The binder covers a largely helical face of Neorickettsia bacterioferritin, an iron-storage protein. Nonpolar side chains run along this surface, flanked by acidic and basic residues and an adjoining loop.

Target sequence: MTTFSSVERLNEALERELLAINQYFIHSKVLKDMGLLNLSEALRSRSIGEMHHADALLERIFSCKGNPKVCYKEMGTCPRSVEKIFEKDRDLELEAISSYRKSIAQFEQNEDFVSSALMRSLLQDEEKHLEWLEQQLSLIQSLGIQQYLVKHG

Starting binder sequence: MISSSDKKELKAILKELLSKVNNKQAAIFQFLDQSSSSSSSSHDDDDDDDDDDDDDADDDEIIDAAEIAGFIMWMAFLYLKAFLQQLLNQL

The predicted pose of the binder on its target:
């Protein structure tokens, strides 16, 4: 077992949030280019929410006297399909939720309750993001993409 | 090589720069949040009739460019803030 570090766990979360900021922002612009303005605004708003998450994580790292890691990683290609966009976003949220649950358990086991409270707040937001994405993918499956976009595009 | 007096002065400079970067980043947040709200229509005029719609396309492109610039600047300021804190931690 390795020695626990709050700063390492916070930096892992920060890396995920930075990826989420970029992914949601780029996906919002692709959807806007496709004329899907309602879906574009939903993902744009989500990207801004992830920016608030990253800022809170950075401030917590500062409070811990830690060395922050701000690294903007390459995203890979952006799909030009609504369904594939949502699938990629769903996978991002699933990975974040799994990681944040593990970090919360570790923070509490090591009595870092302030970091745990921050991560619980982030986890709640990511679970809402996942729920929305799963709902959209389910609607695409039941209605077909053409009918889905007429109502939700 | 770095005296205690020089370290104290450098720390003060870095803390002041961090404060300025925080203020710039907060202004960008406010801009991005207002852009989301202000993209809602302004309404309440009674003299609407058929009009051309080419003006809306130009305004959308200007708003998009400003928003993309805001995102890039926010990300750049976040990186700068992290870098300044790393320097502070080494002192």
């Amino acid at each position: 077992m390795t020695t626990f570090s709050s700063v390492e766990r916070l930096n892992e979360a920060l890396e995920r949030e930075l990826l989420a900021i970029n992914q949601y922002f780029i996906h919002s612009k692709v959807l806007k280019d496709m004329g899907l303005l309602n879906l574009s605004e939903a993902l744009r708003s989500r990207s801004i929410g992830e920016m608030h998450h990253a800022d809170a994580l950075l401030e917590r790292i500062f409070s811990c006297k830690g060395n922050p890691k701000v690294c903007y990683k390459e995203m890979g290609t952006c799909p030009r399909s609504v369904e594939k966009i949502f699938e990629k976003d769903r996978d991002l949220e699933l990975e974040a939720i799994s990681s944040y649950r593990k970090s919360i358990a570790q923070f509490e086991q090591n009595e870092d309750f302030v970091s745990s409270a921050l991560m619980r707040s982030l986890l709640q937001d990511e679970e809402k993001h996942l729920e929305w994405l799963e709902q959209q993918l389910s609607l695409i499956q039941s209605l077909g993409i053409q009918q889905y976009l007429v109502k939700h595009g | 090589m770095i005296s205690s007096s020089d370290k104290k002065e450098l720390k003060a400079i870095l803390k002041e720069l961090l404060s300025k970067v925080n203020n710039k980043q907060a202004a960008i947040f406010q801009f991005l949040d207002q852009s989301s709200s202000s993209s809602s229509s302004s309404h309440d005029d009674d003299d609407d009739d058929d009009d051309d719609d080419d003006d809306d396309a130009d305004d959308d492109e200007i708003i998009d460019a400003a928003e993309i610039a805001g995102f890039i600047m926010w990300m750049a300021f976040l990186y700068l803030k992290a870098f300044l804190q790393q320097l502070l931690n080494q002192l």

All structures and binding outcomes here are computed rather than measured. Each variant edits the template, the best binder so far, which meets the target with two helices.

## Variant 1

With arginine in place of Ser36, threonine in place of Phe71 and arginine in place of Lys81, predicted binding is steady. Binder Arg81 keeps the salt bridge to target Asp55 and adds one to Glu59. However, Thr71 loses target Ile21 and Ser47, and Arg36 approaches the target's like-charged Arg44, so gains and losses may cancel.

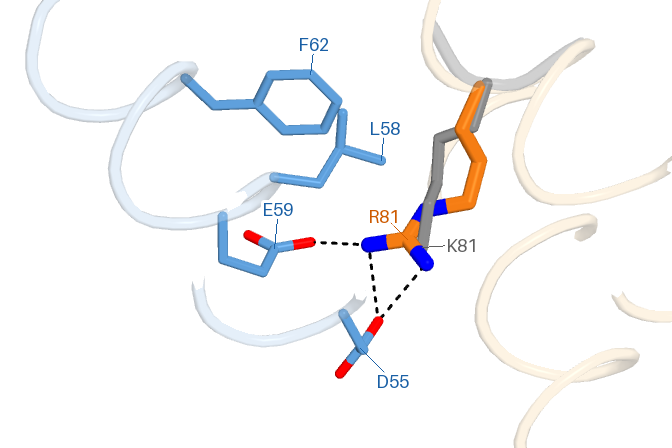
Arginine in place of Lys81 near target Asp55, Leu58, Glu59 and Phe62, with the old side chain gray, the new one orange and target residues blue. Only one of the repeated predictions is pictured each time, with dashes for its possible hydrogen bonds; the text follows the consensus of the predictions, so the two can differ.

## Variant 2

For isoleucine in place of Phe29 and aspartate in place of Glu67, the prediction is, in a word, neutral. The shorter acid still pairs with target Lys29 and Arg44. Binder Ile29 keeps target His52 but loses Met51 and Asp55, while Trp74 gains packing on target Leu18 and Ala54.

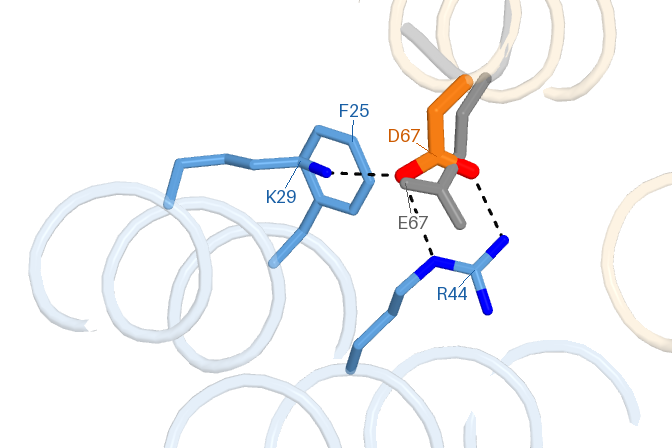
Aspartate in place of Glu67, with target Phe25, Lys29 and Arg44.

## Variant 3

Aspartate in place of Ser36 and arginine in place of Trp74 shift predicted binding unfavorably. Binder Asp36 trades hydrogen bonds to target Glu41 and Arg44 for a salt bridge to Arg44. Arg74 leaves target Ile21 and lies against Ile48 and Met51, nonpolar neighbors that probably suit a charge less than an aromatic ring.

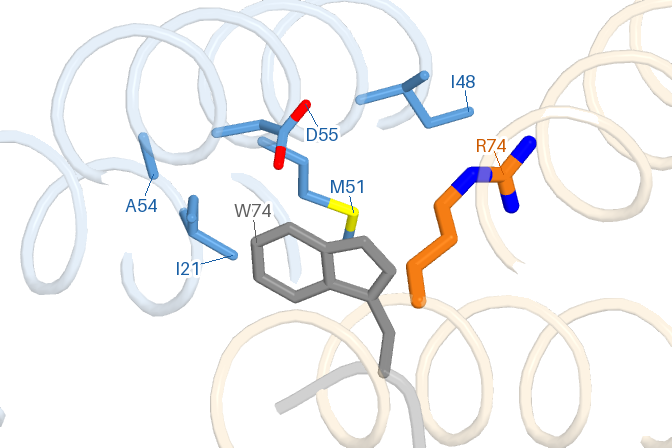
Arginine in place of Trp74, with target Ile21, Ile48, Met51, Ala54 and Asp55.

## Variant 4

Tryptophan in place of Phe29 and glycine in place of Ser35 yield no change in predicted affinity. The larger ring covers the same target residues, Met51, His52 and Asp55, and binder position 35 only grazes target Arg44 either way.

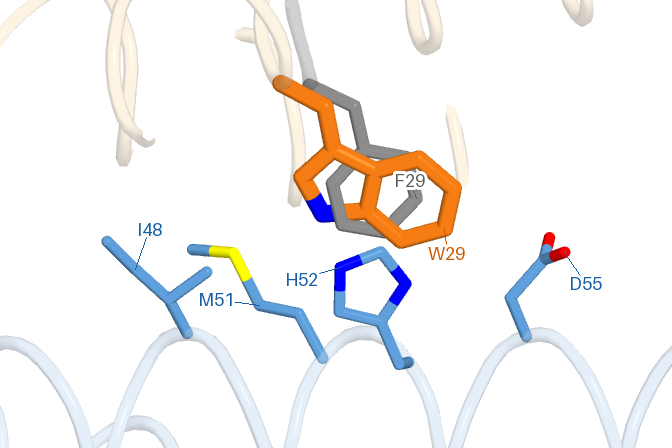
Tryptophan in place of Phe29, with target Ile48, Met51, His52 and Asp55.

## Variant 5

Introduced into the binder, tyrosine in place of Trp74 and threonine in place of Met75 severely compromise predicted affinity. Tyr74 retains target Ile21 and Met51 and adds a hydrogen bond to the Met51 backbone. Thr75, however, loses both packing and a backbone hydrogen bond with target Tyr72. Two smaller neighbors may cover this patch poorly, though their effects cannot be separated.

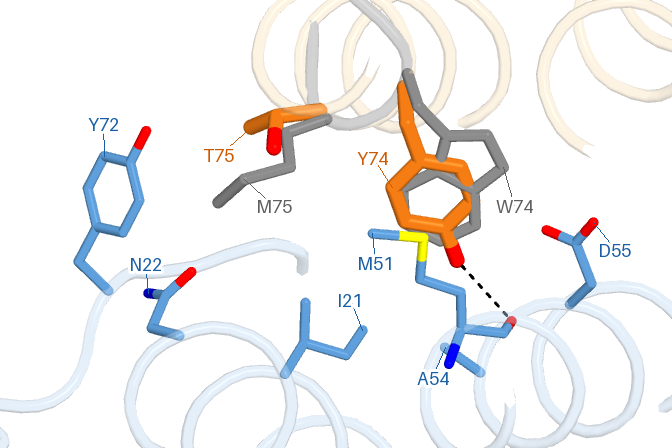
Tyrosine in place of Trp74 and threonine in place of Met75, with target Ile21, Met51 and Tyr72.

## Variant 6

With arginine in place of Asn22, leucine in place of Phe71 and arginine in place of Lys81, predicted binding is higher. Binder position 22, previously without a stable contact, forms a salt bridge to target Glu59, and Arg81 bridges both Asp55 and Glu59. Leu71 keeps target Phe25 and Met51 but loses Ile21 and Ser47. Matching the acidic patch plausibly helps, although Arg81 also appears in the neutral variant 1. All three edits enter the template.

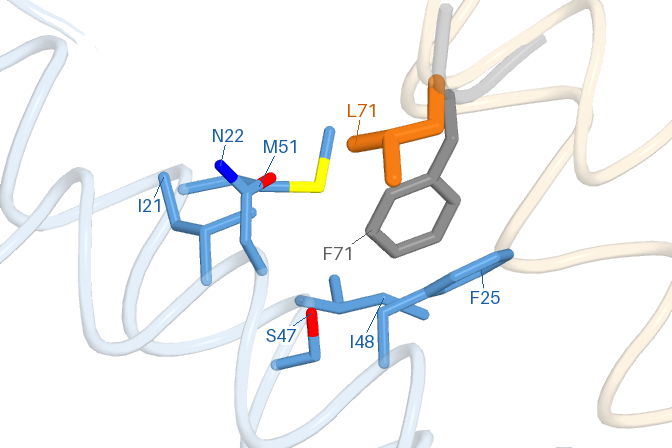
Leucine in place of Phe71, with target Ile21, Phe25, Ser47 and Met51.

## Variant 7

For threonine in place of Ser36, proline in place of Leu78 and methionine in place of Gln85, the predicted verdict is much worse. No reliable bound arrangement emerges, so the new contacts are unknown. Proline is the likeliest cause, since it disrupts helices and removes a leucine that rests on target Leu58 and Val70.

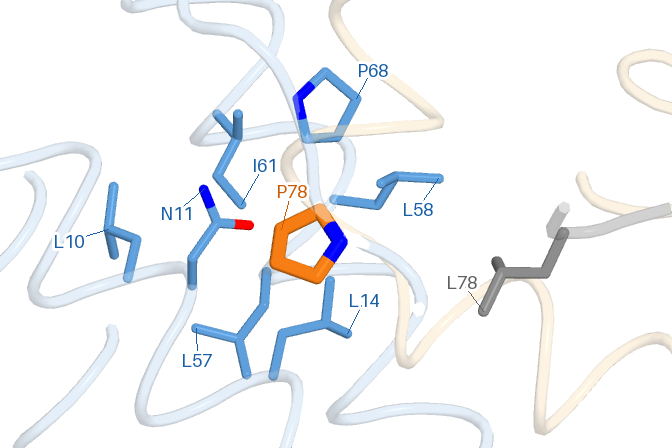
Proline in place of Leu78, overlaid on the template's pose, with target Leu14, Leu57, Leu58 and Pro68.

## Variant 8

Histidine in place of Phe29, isoleucine in place of Ser36 and methionine in place of Leu71 leave predicted binding where it was. Binder His29 adds a hydrogen bond to the backbone of target Ile48, and Met71 reaches target Ile21. Ile36 exchanges a hydrogen bond with target Glu41 for broader packing. The added contacts bring no evident benefit.

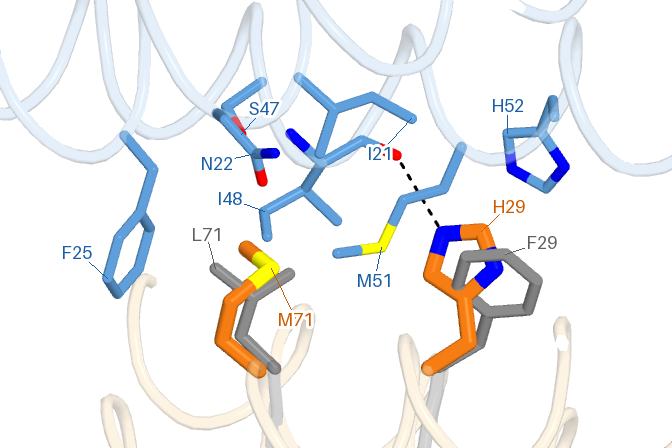
Methionine in place of Leu71 and histidine in place of Phe29, with target Ile21, Phe25, Ile48, Met51 and His52.

## Variant 9

Isoleucine in place of Phe29 and asparagine in place of Asp60 yield a predicted gain of affinity. Binder Ile29 keeps target Met51 and His52, while Asn60 settles against target Lys32, which the aspartate only brushed. Elsewhere, Arg22 adds a salt bridge to target Asp55 and Trp74 reaches target Leu18. The benefit may come from this wider adjustment, and neither edit is isolated. Both enter the template.

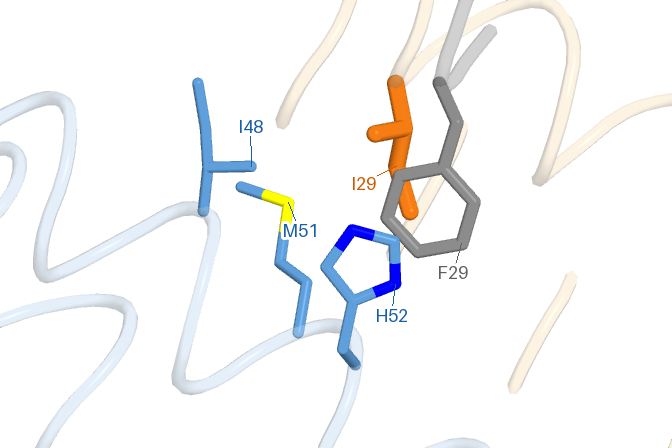
Isoleucine in place of Phe29, with target Ile48, Met51 and His52.

## Variant 10

With glycine in place of Ser36, aspartate in place of Glu67 and phenylalanine in place of Ile72, predicted affinity is conserved. Binder Asp67 again preserves the salt bridges to target Lys29 and Arg44. Gly36 gives up hydrogen bonds to target Glu41 and Arg44, apparently at little cost, and binder position 72 makes no lasting contact before or after.

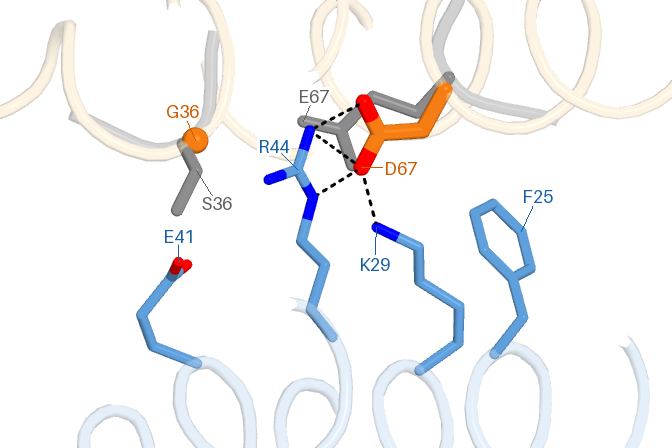
Aspartate in place of Glu67 and glycine in place of Ser36, with target Phe25, Lys29, Glu41 and Arg44.

## Variant 11

For glutamine in place of Glu67 and alanine in place of Arg81, predicted binding is lower. Binder Gln67 hydrogen-bonds to target Lys29 but cannot form the salt bridges to Lys29 and Arg44. Ala81 loses those to target Asp55 and Glu59. Removing complementary charge at both patches probably explains the decline.

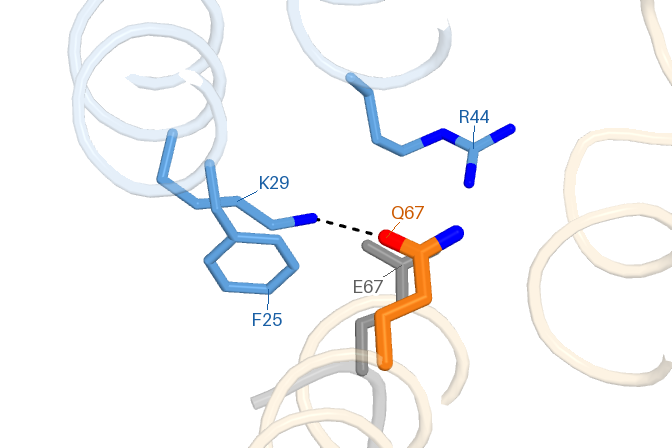
Glutamine in place of Glu67, with target Phe25, Lys29 and Arg44.

## Variant 12

For arginine in place of Leu18, serine in place of Ile63 and asparagine in place of Gln85, the prediction comes down to far worse. The binder has no dependable placement. In the template, its Leu18 and Gln85 both rest on target Phe62, while Ile63 skims target Lys32. Replacing two nonpolar residues could weaken the interface or the binder's fold.

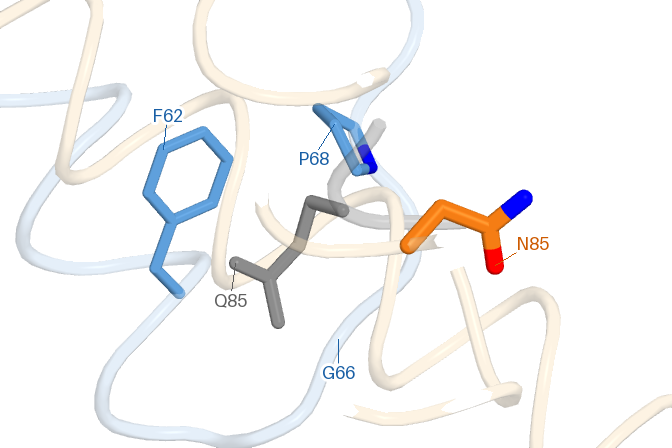
Asparagine in place of Gln85, overlaid on the template's pose, with target Phe62, Gly66 and Pro68.

## Variant 13

Glutamine in place of Met75 and asparagine in place of Gln85 leave predicted binding unmoved. Binder Gln75, similar in length to methionine, still lies against target Tyr72 and hydrogen-bonds to it and to target Asn22. Asn85 keeps target Phe62 and trades Pro68 for a hydrogen bond to the Gly66 backbone. Its tolerance here suggests that the other edits drive the loss in variant 12.

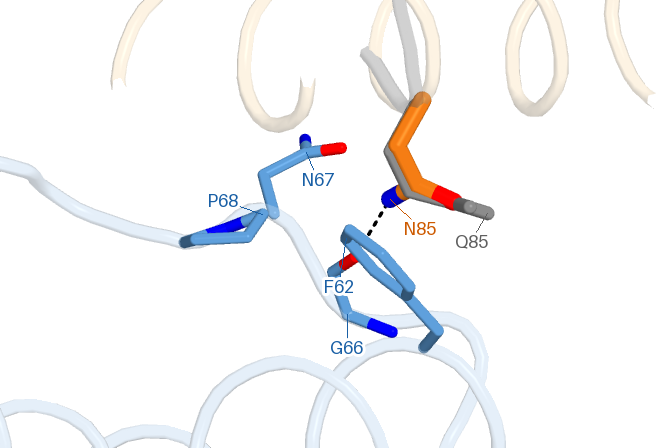
Asparagine in place of Gln85, with target Phe62, Gly66, Asn67 and Pro68.

## Variant 14

Glutamate in place of Asp33 and valine in place of Ile68 bring no change in predicted affinity. Both edits are conservative: either acid rests on target Ile48, and binder Val68 sits somewhat more firmly on target Phe25.

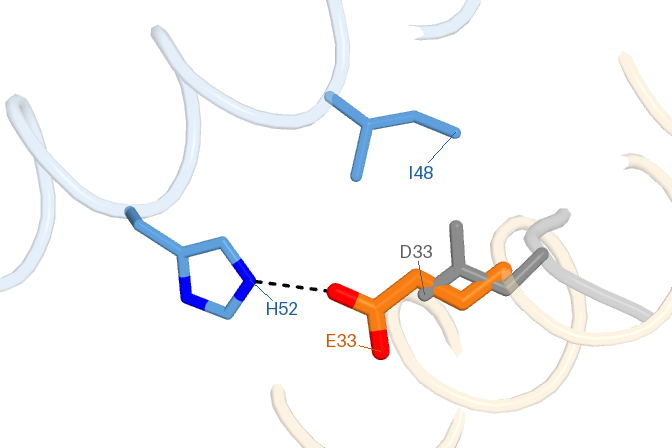
Glutamate in place of Asp33, with target Ile48 and His52.

## Variant 15

Together, valine in place of Ile63, phenylalanine in place of Leu71 and glutamate in place of Leu78 compromise predicted affinity. Binder Phe71 extends beyond target Phe25 to Ile21, Asn22 and Met51, while Val63 loses a marginal contact with target Lys32. Glu78 loses target Leu18 and sets a charge against Leu58 and Val70, a likely penalty on such a nonpolar surface.

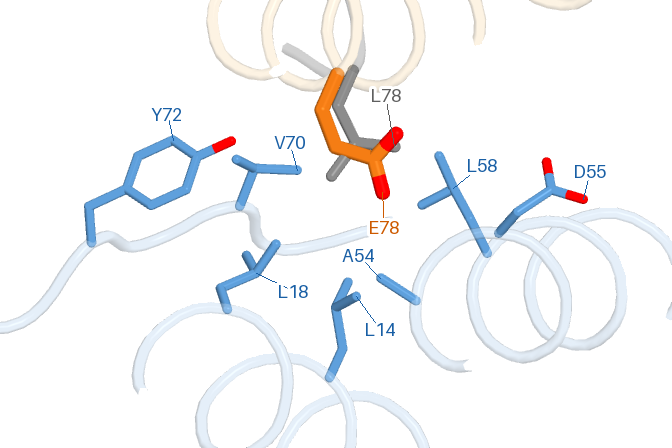
Glutamate in place of Leu78, with target Leu18, Leu58 and Val70.

## Variant 16

With tyrosine in place of Arg22, methionine in place of Leu32 and isoleucine in place of Leu71, predicted binding is lower. Binder Met32 keeps target Arg44, Ile48 and Met51, and Ile71 keeps target Phe25. Tyr22 rests on target Asp55 but forfeits the salt bridges to Asp55 and Glu59, the most apparent explanation. Binder Trp74 also loses target Leu18 and Ala54.

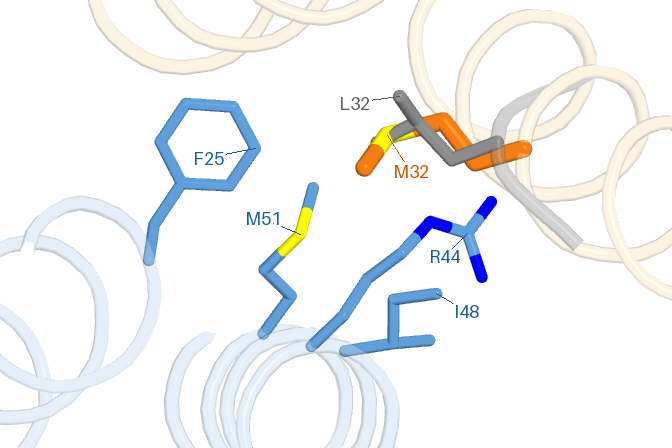
Methionine in place of Leu32, with target Phe25, Arg44, Ile48 and Met51.

## What the target favors

Variant 9 is the best design overall, with a confidently modelled interface and better predicted binding than the start. It carries Arg22, Ile29, Asn60, Leu71 and Arg81.

Final binder sequence: MISSSDKKELKAILKELLSKVRNKQAAIIQFLDQSSSSSSSSHDDDDDDDDDDDDDADDNEIIDAAEIAGLIMWMAFLYLRAFLQQLLNQL

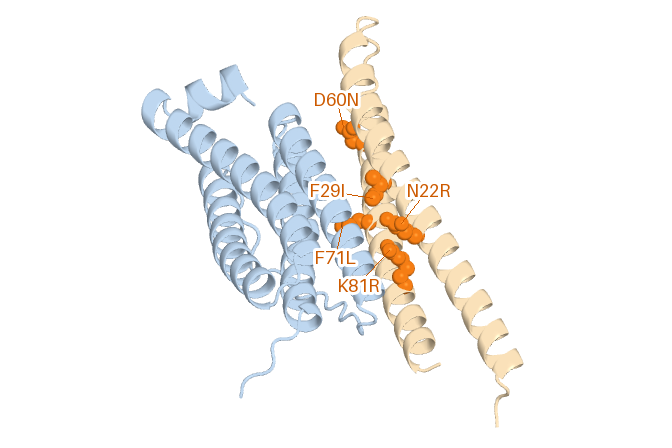
The final complex, with the target pale blue, the binder pale orange and side chains that differ from the start as orange spheres.

The predictions favor a nonpolar center flanked by complementary charges, though every inference rests on combined edits. Binder Trp74 and Leu78 cover target Leu18, Ile21, Met51, Ala54, Leu58 and Val70. Position 75 suits a long side chain against target Tyr72, and Leu18 supplies nonpolar contact with target Phe62. Arginines at binder positions 22 and 81 match target Asp55 and Glu59, while acids at 64 and 67 match target Lys29, Lys32 and Arg44, with either acid serving at 67.

Binder positions 29, 36 and 71 accept varied side chains. The predictions disfavor charge at 18, 74 or 78, proline at 78, shrinking 74 and 75 together, and removing the salt bridges on either flank.